# Designing a minibinder against a Corynebacterium DUF306 protein

The surface this binder covers is a patch of loops and short helices, where acidic side chains surround a small nonpolar area. It belongs to a DUF306 domain-containing protein from Corynebacterium, and the binder is a helical minibinder of 93 residues.

Target sequence: MSITRSCLVVLPAAAVLLSSCGADDGPDRVTGVDWQVTSVGDQNFDAPEQATTRLTLGASSFTGASGCVHFSGNVTWHGSGDSATVTLTDLQTTVEGDCGPADRYNADQLTDILGTPDLRWTVDDSASLREFRLWDSDSPRRSIRFSG

Starting binder: NEEDLSEVSIEKVEEIAAMARIVWRVRKAYPGKGSIKYKKAMELLEERAKESNIPRRILKFLKWVIENSDEKEELEEGIEELVEKVKRKAEEQ

This is the structural model for those sequences.
């Protein structure tokens, strides 16, 4: 039964890679959504801020903006259920045009939290507008709320 | 139901902004970590903001502007943006 031994070796490599590409751990209800930021920490965003402050998370990458500040990087999703976490790495920012202090401040506050490893998250889509939350479990007031 | 910008007196915000300008000048005059004069000036700003019921978000923004403005023009831009935002919120109510 030499084929069984060889198939097991080949199968783990190919199957594991395809399983990691199974973006079930990049949850469908969160990924691909154009999330508008509604609050960062204890700061509630007004309508103009929400309109220009956004985040889109993919299976392996993210993009976002805070006014004229654009940012991007990599996403790693860990675990499932109540203990699921997400980590954003290699965060890079670019400034498009003349960036005012409020946009720079909001970007700094937002990206500081986003750069925290192992952020906890939840999605609540029981209302007409979905709510997504990220937070630092060691300091839960360091949180971001979104609508999408 | 939270510390709403529309509930804060523009007069008090202008007063705190004037103090923020002073704290910024102290930062520029006494550069370096551990400046006792800068720390004291910042503590006075925080105390006055508390006494004037300045929302925490306004104070956090002003402290950020003080620490991240290298030139006076940058400081003034941050203060102007804050004052205009407070005025707009008052009009929306």
């Amino acid at each position: 039964m030499s084929i069984t031994r060889s198939c097991l070796v080949v199968l783990p490599a190919a199957a594991v890679l395809l399983s990691s590409c199974g973006a079930d751990d990049g949850p469908d209800r969160v990924t691909g959504v154009d999330w508008q930021v509604t609050s960062v920490g204890d700061q509630n965003f007004d309508a103009p801020e929400q309109a220009t402050t956004r985040l889109t998370l993919g299976a392996s990458s993210f993009t976002g903006a805070s006014g004229c500040v654009h940012f991007s990087g990599n996403v790693t999703w860990h675990g499932s259920g109540d203990s699921a976490t997400v980590t954003l790495t290699d965060l890079q920012t670019t400034v498009e045009g003349d960036c005012g202090p409020a946009d720079r401040y909001n970007a700094d506050q937002l990206t500081d939290i986003l750069g925290t490893p192992d952020l906890r998250w939840t999605v609540d889509d029981s209302a007409s507008l979905r709510e997504f939350r990220l937070w630092d479990s060691d300091s839960p007031r360091r949180s971001i709320r979104f609508s999408g | 139901n939270e510390e709403d910008l529309s509930e804060v007196s523009i007069e008090k915000v202008e007063e705190i902004a004037a103090m923020a300008r002073i704290v910024w000048r102290v930062r520029k005059a006494y550069p370096g970590k551990g400046s006792i004069k800068y720390k004291k000036a910042m503590e006075l700003l925080e105390e006055r903001a508390k006494e004037s019921n300045i929302p925490r978000r306004i104070l956090k923004f002003l402290k950020w502007v003080i620490e991240n403005s290298d030139e006076k023009e940058e400081l003034e831009e941050g203060i102007e943006e804050l004052v205009e935002k407070v005025k707009r919120k008052a009009e929306e109510q």

Every structure and every effect on binding described here is computed, and none is measured. Each candidate carries one or more substitutions and is compared with the template, the best design up to that point.

## Helices 3 and 4 at the acidic rim

What happens when the binder takes R57->Q and E67->K? Predicted affinity rises, and this candidate becomes the template. In helix 3, R57 lies against the target's Q43, hydrogen bonds to the N44 backbone and forms a salt bridge with E49, whereas glutamine only grazes Q43. Position 67 makes no steady contact either way. The binder's K60 trades target D42 for a hydrogen bond to Q109, and its R88 gains a salt bridge with target D46. That rearrangement may matter, but neither substitution can be credited alone.

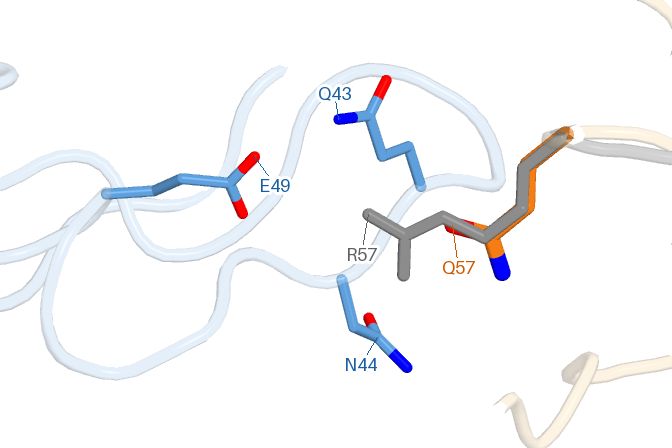
R57->Q near target Q43, N44 and E49, with the old side chain in gray, the new one in orange and target residues in blue. These views use one predicted model apiece and draw its polar contacts as dashes; some don't hold up in repeat predictions, and the text doesn't count them.

How does E77->R fare in helix 4? It is expected to enhance affinity and joins the template. Glutamate rests on the target's P101. Arginine keeps that contact, extends along G100 and forms a salt bridge with D98. A long, positive side chain plausibly suits this acidic loop better than another acid does.

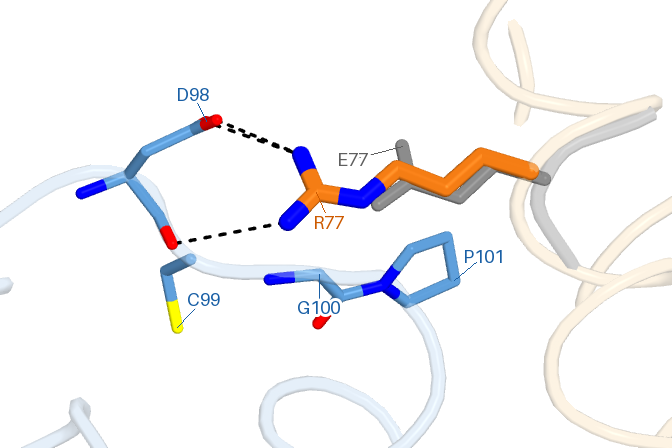
E77->R beside target D98, C99, G100 and P101.

What about Q57->L with K85->R? Predicted affinity stays about level, so the template stands. Leucine touches target D42 as well as Q43, and arginine pairs with target D46 as well as E49, while the binder's F61 slips off P101. Extra contacts do not automatically improve a design.

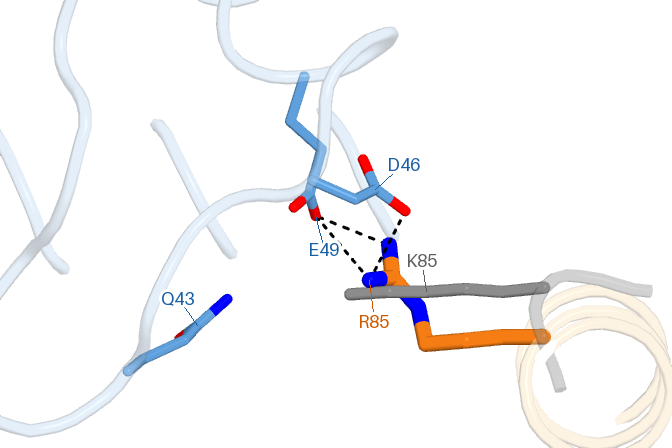
K85->R with target Q43, D46 and E49.

## The patch around target Y105

What comes of N1->G, F61->V and R88->S together? The candidate ranks far lower. In helix 3, F61 covers the target's P101, A102 and Y105, but the smaller valine reaches only Y105. Serine drops the salt bridge to target D46, and glycine loses faint contacts at the binder's N-terminus. New hydrogen bonds from binder Q57 evidently do not make up for the combined losses.

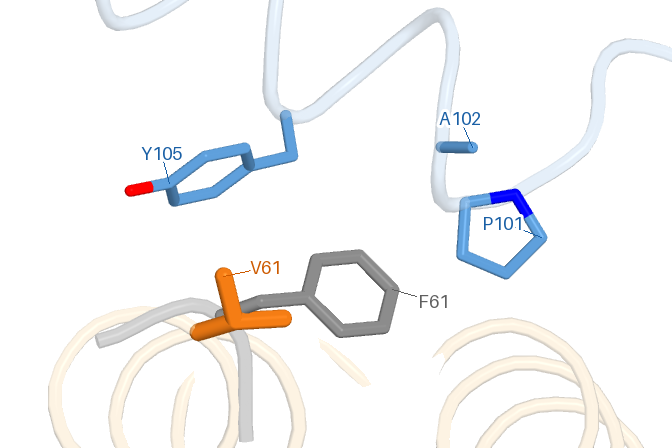
F61->V facing target P101, A102 and Y105.

And E2->Y with F61->W? This pair is expected to reduce affinity. Tryptophan keeps target A102 and Y105 but loses P101. In the binder's N-terminal loop, position 2 moves from target N44 to D42, and binder E3 ends up near that same acid. Repulsion, the bulkier ring or both could be responsible.

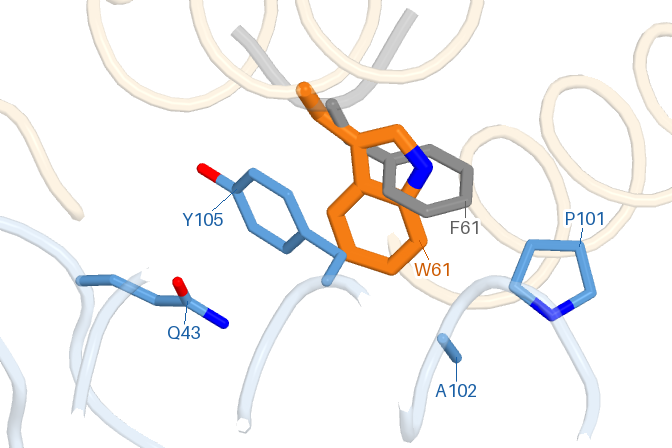
F61->W among target Q43, P101, A102 and Y105.

What does F61->Y do alone? Predicted affinity hardly moves, and the template keeps phenylalanine. Tyrosine touches only the target's Y105, while binder K89 picks up a contact with D46. Losing P101 and A102 here is therefore not necessarily costly, and a ring of similar size seems acceptable.

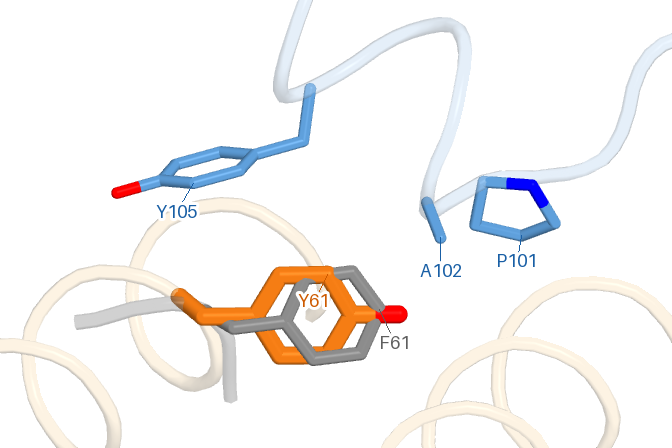
F61->Y with target P101, A102 and Y105.

Where do Q57->R and W64->F leave the design? Predicted affinity falls sharply. In helix 3, W64 spans the target's P101, R104 and Y105 and hydrogen bonds to D108. Phenylalanine still touches D108 but has no ring NH to donate, and it loses P101. The restored arginine merely rests on target Q43. The smaller ring is a likely cause, though it is not tested alone.

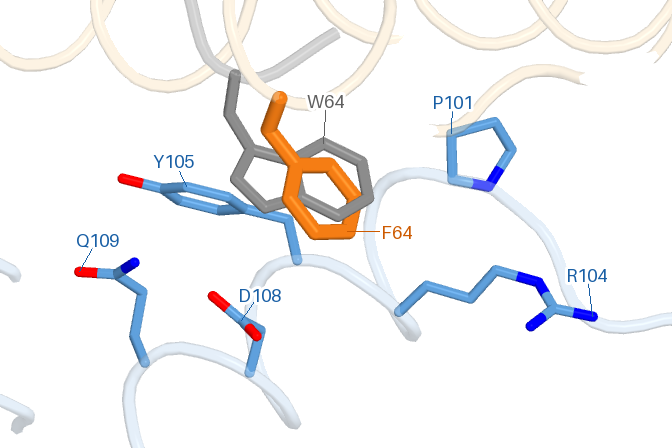
W64->F against target P101, R104, Y105, D108 and Q109.

## Helix 4 and the edges of the site

How do R56->Y, E74->D and K85->G work out? They are expected to reduce affinity greatly. Binder R56, in helix 3, gives up its salt bridge with target D42, and K85, in helix 4, gives up its bridge with E49. Position 74 only brushes target P101 with either acid. The lost charge pairs probably matter, and glycine may also loosen the helix.

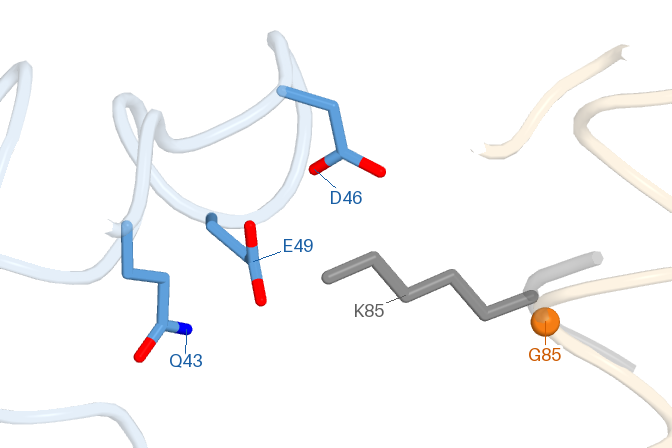
K85->G near target Q43, D46 and E49.

What is the effect of R88->P? The candidate ranks lower. The salt bridge to target D46 disappears, and the binder's R77 and E81 lose their close fit with G100 and A102, respectively. Proline tends to disrupt helices, so shape may contribute along with charge.

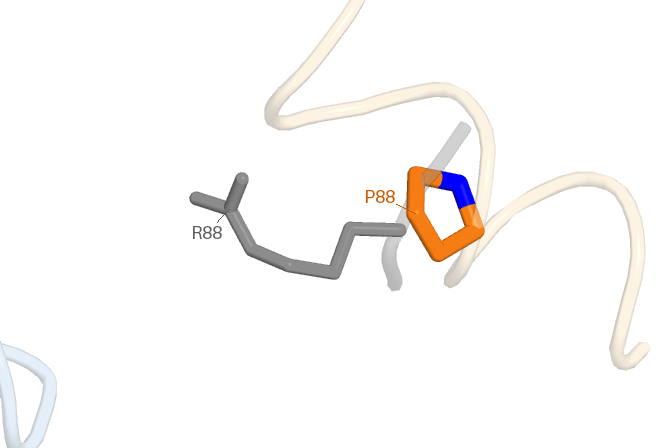
R88->P, with the old binder laid onto the new pose and no target residue close enough to draw.

What follows from E2->T and E81->I? Predicted affinity drops. Binder E81 hydrogen bonds to the backbone of target A102, whereas isoleucine can only nestle against P101 and A102. Binder F61 loses both of those residues, and threonine lets go of target N44. A polar group at position 81 may be worth more than added hydrophobic bulk.

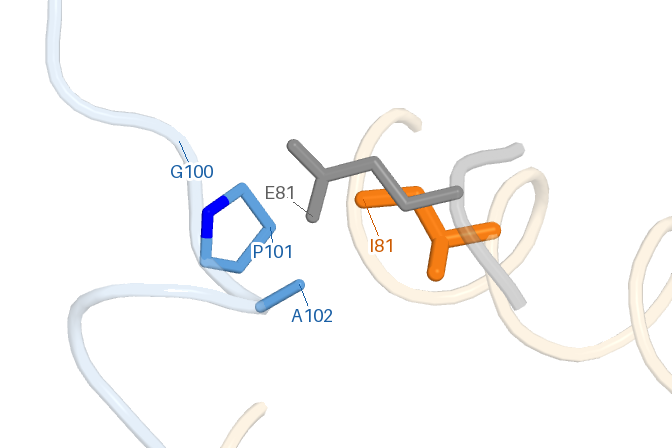
E81->I beside target G100, P101 and A102.

## Around target D42 and Q109

What do E3->N, E15->K and E74->D bring? The trio is expected to enhance affinity, and all three enter the template. In the N-terminal loop, E3 has no steady partner, but asparagine hydrogen bonds to the target's D42. Position 15, in helix 1, stays out of contact, and position 74 still skims target P101. The new bond and a less negative binder are both plausible explanations, and this candidate cannot separate them.

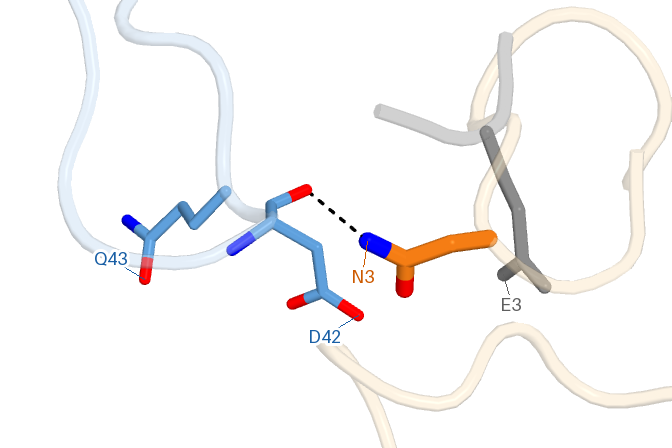
E3->N next to target D42 and Q43.

How does the design respond to D4->N, K60->P and D74->E? It ranks lower. Proline replaces the hydrogen bond from binder K60 to target Q109 with a glancing touch on Y105, and may strain helix 3. Contacts at positions 4 and 74 are unchanged, which makes proline the likeliest cause.

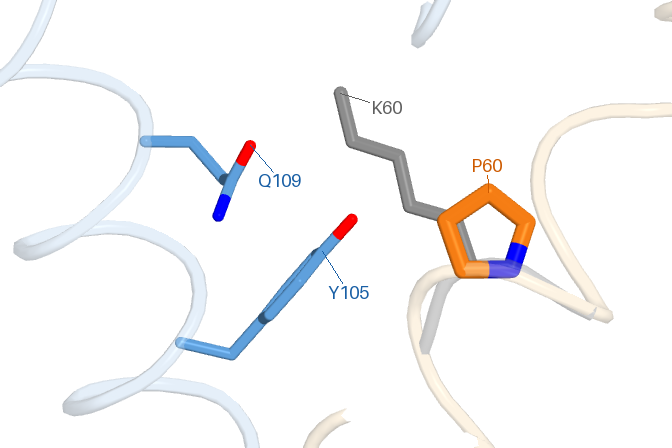
K60->P near target Y105 and Q109.

## Across the face, from target D98 to Q109

What if N3->G, K60->R and R77->E arrive together? Predicted affinity falls steeply. In the template, R77 both pairs with the charge of target D98 and hydrogen bonds to its backbone, while glutamate retains only P101. Glycine loses the bond to target D42, and the new R60 turns from Q109 to a salt bridge with D42. The earlier gain from E77->R suggests that reversing it explains part of the loss.

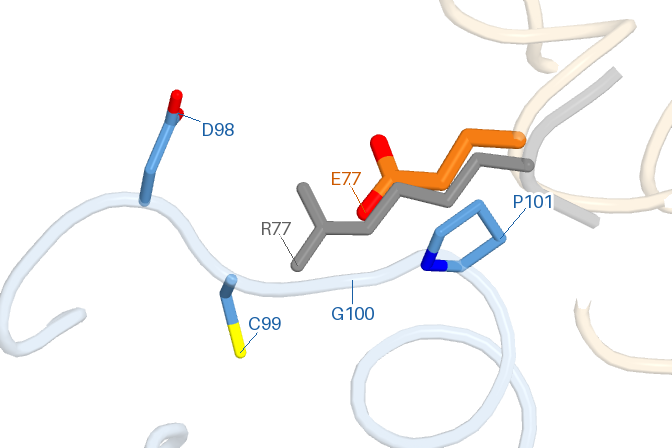
R77->E facing target D98, C99, G100 and P101.

What becomes of R77->Q, G78->P and R88->Q? This candidate ranks far lower, and the prediction cannot place it reliably on the target, so its contacts are unknown. It removes the arginines that hold target D98 and D46 and puts a proline inside helix 4, any of which could contribute.

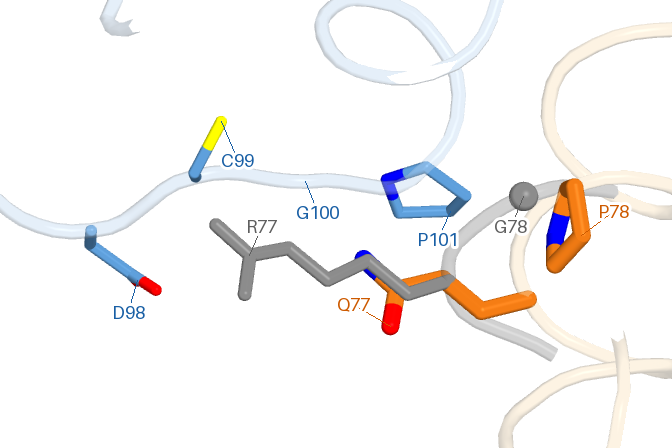
R77->Q and G78->P with target D98, C99, G100 and P101.

How about R77->N alone? A large fall in affinity is predicted. Asparagine still meets the target's P101 but loses G100 and all interaction with D98. This single substitution is strong evidence that arginine's reach and charge matter here.

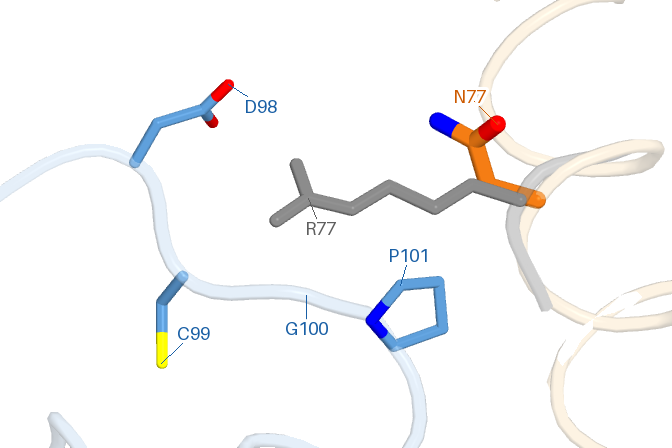
R77->N by target D98, C99, G100 and P101.

What does R48->F do in the binder's helix 2? The ranking is essentially unchanged, and the substitution is not carried forward. Neither side chain has a steady contact with the target.

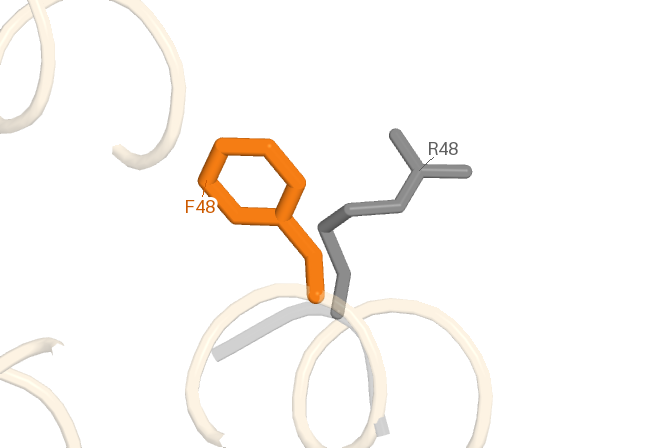
R48->F, with no target residue close enough to draw.

What results from R77->K with E81->V? The pair is expected to reduce affinity. Lysine is positive, yet it keeps only target P101 and misses D98, which suggests that arginine's longer, forked tip matters beyond its charge. Valine also gives up the hydrogen bond to the target's A102 backbone, so the cost may be shared.

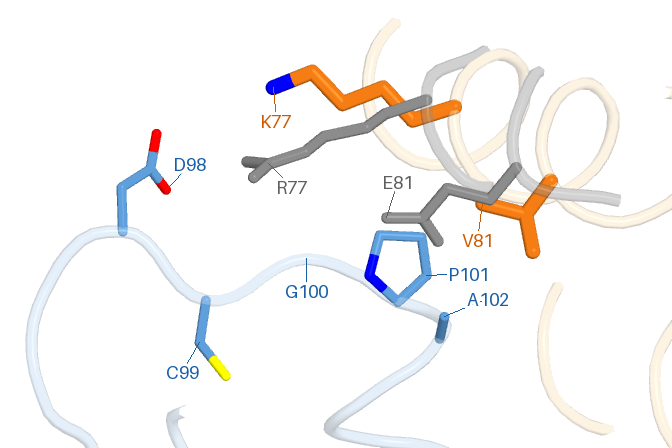
R77->K and E81->V along target D98, C99, G100, P101 and A102.

What happens with K60->Q and R88->M? Predicted affinity declines. Glutamine loses target Q109 and only skirts Y105, while methionine loses both the D46 salt bridge and a contact with target P48. Both can sit comfortably in helices, so the missing interactions seem the more likely explanation.

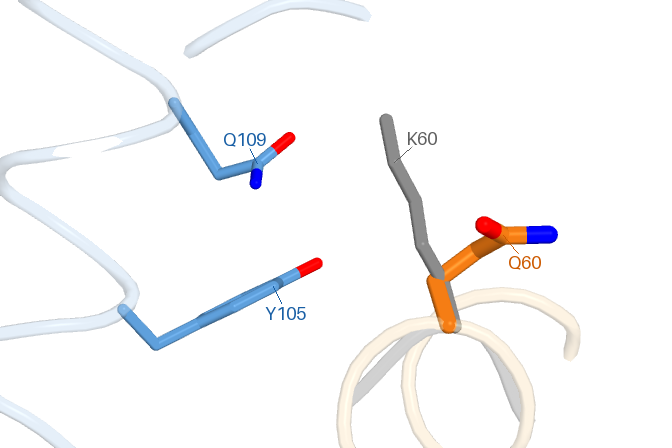
K60->Q near target Y105 and Q109.

## The whole interface

The best design carries E3->N, E15->K, R57->Q, E67->K, E74->D and E77->R. It ranks far higher than the starting binder, and its interface is predicted with confidence.

Final binder: NENDLSEVSIEKVEKIAAMARIVWRVRKAYPGKGSIKYKKAMELLEERAKESNIPRQILKFLKWVIKNSDEKEDLERGIEELVEKVKRKAEEQ

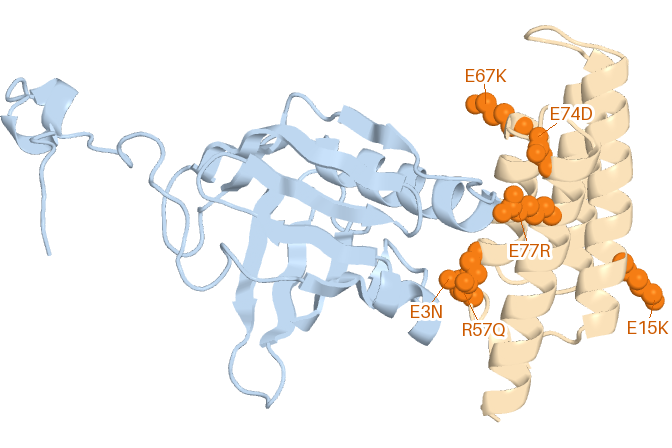
The final complex, with the target in pale blue, the binder in pale orange and side chains that differ from the start as orange spheres.

The predictions favor an aromatic center ringed by basic and polar side chains. Binder position 61 suits phenylalanine or tyrosine against the target's Y105, and position 64 appears to want tryptophan, which also bonds to D108. The clearest preference is for arginine at position 77, gripping target D98.

Around the rim, the favored binder pairs R56 with target D42, lysine or arginine at 85 with E49, and R88 with D46. It also keeps hydrogen bonds from N3 to target D42, K60 to Q109 and E81 to the A102 backbone. Most of these preferences come from combined substitutions and are less certain.

The predictions argue against proline or new glycine in the contacting helices, an acid or a shorter side chain at position 77, and exchanging the rim's salt bridges and hydrogen bonds for nonpolar side chains.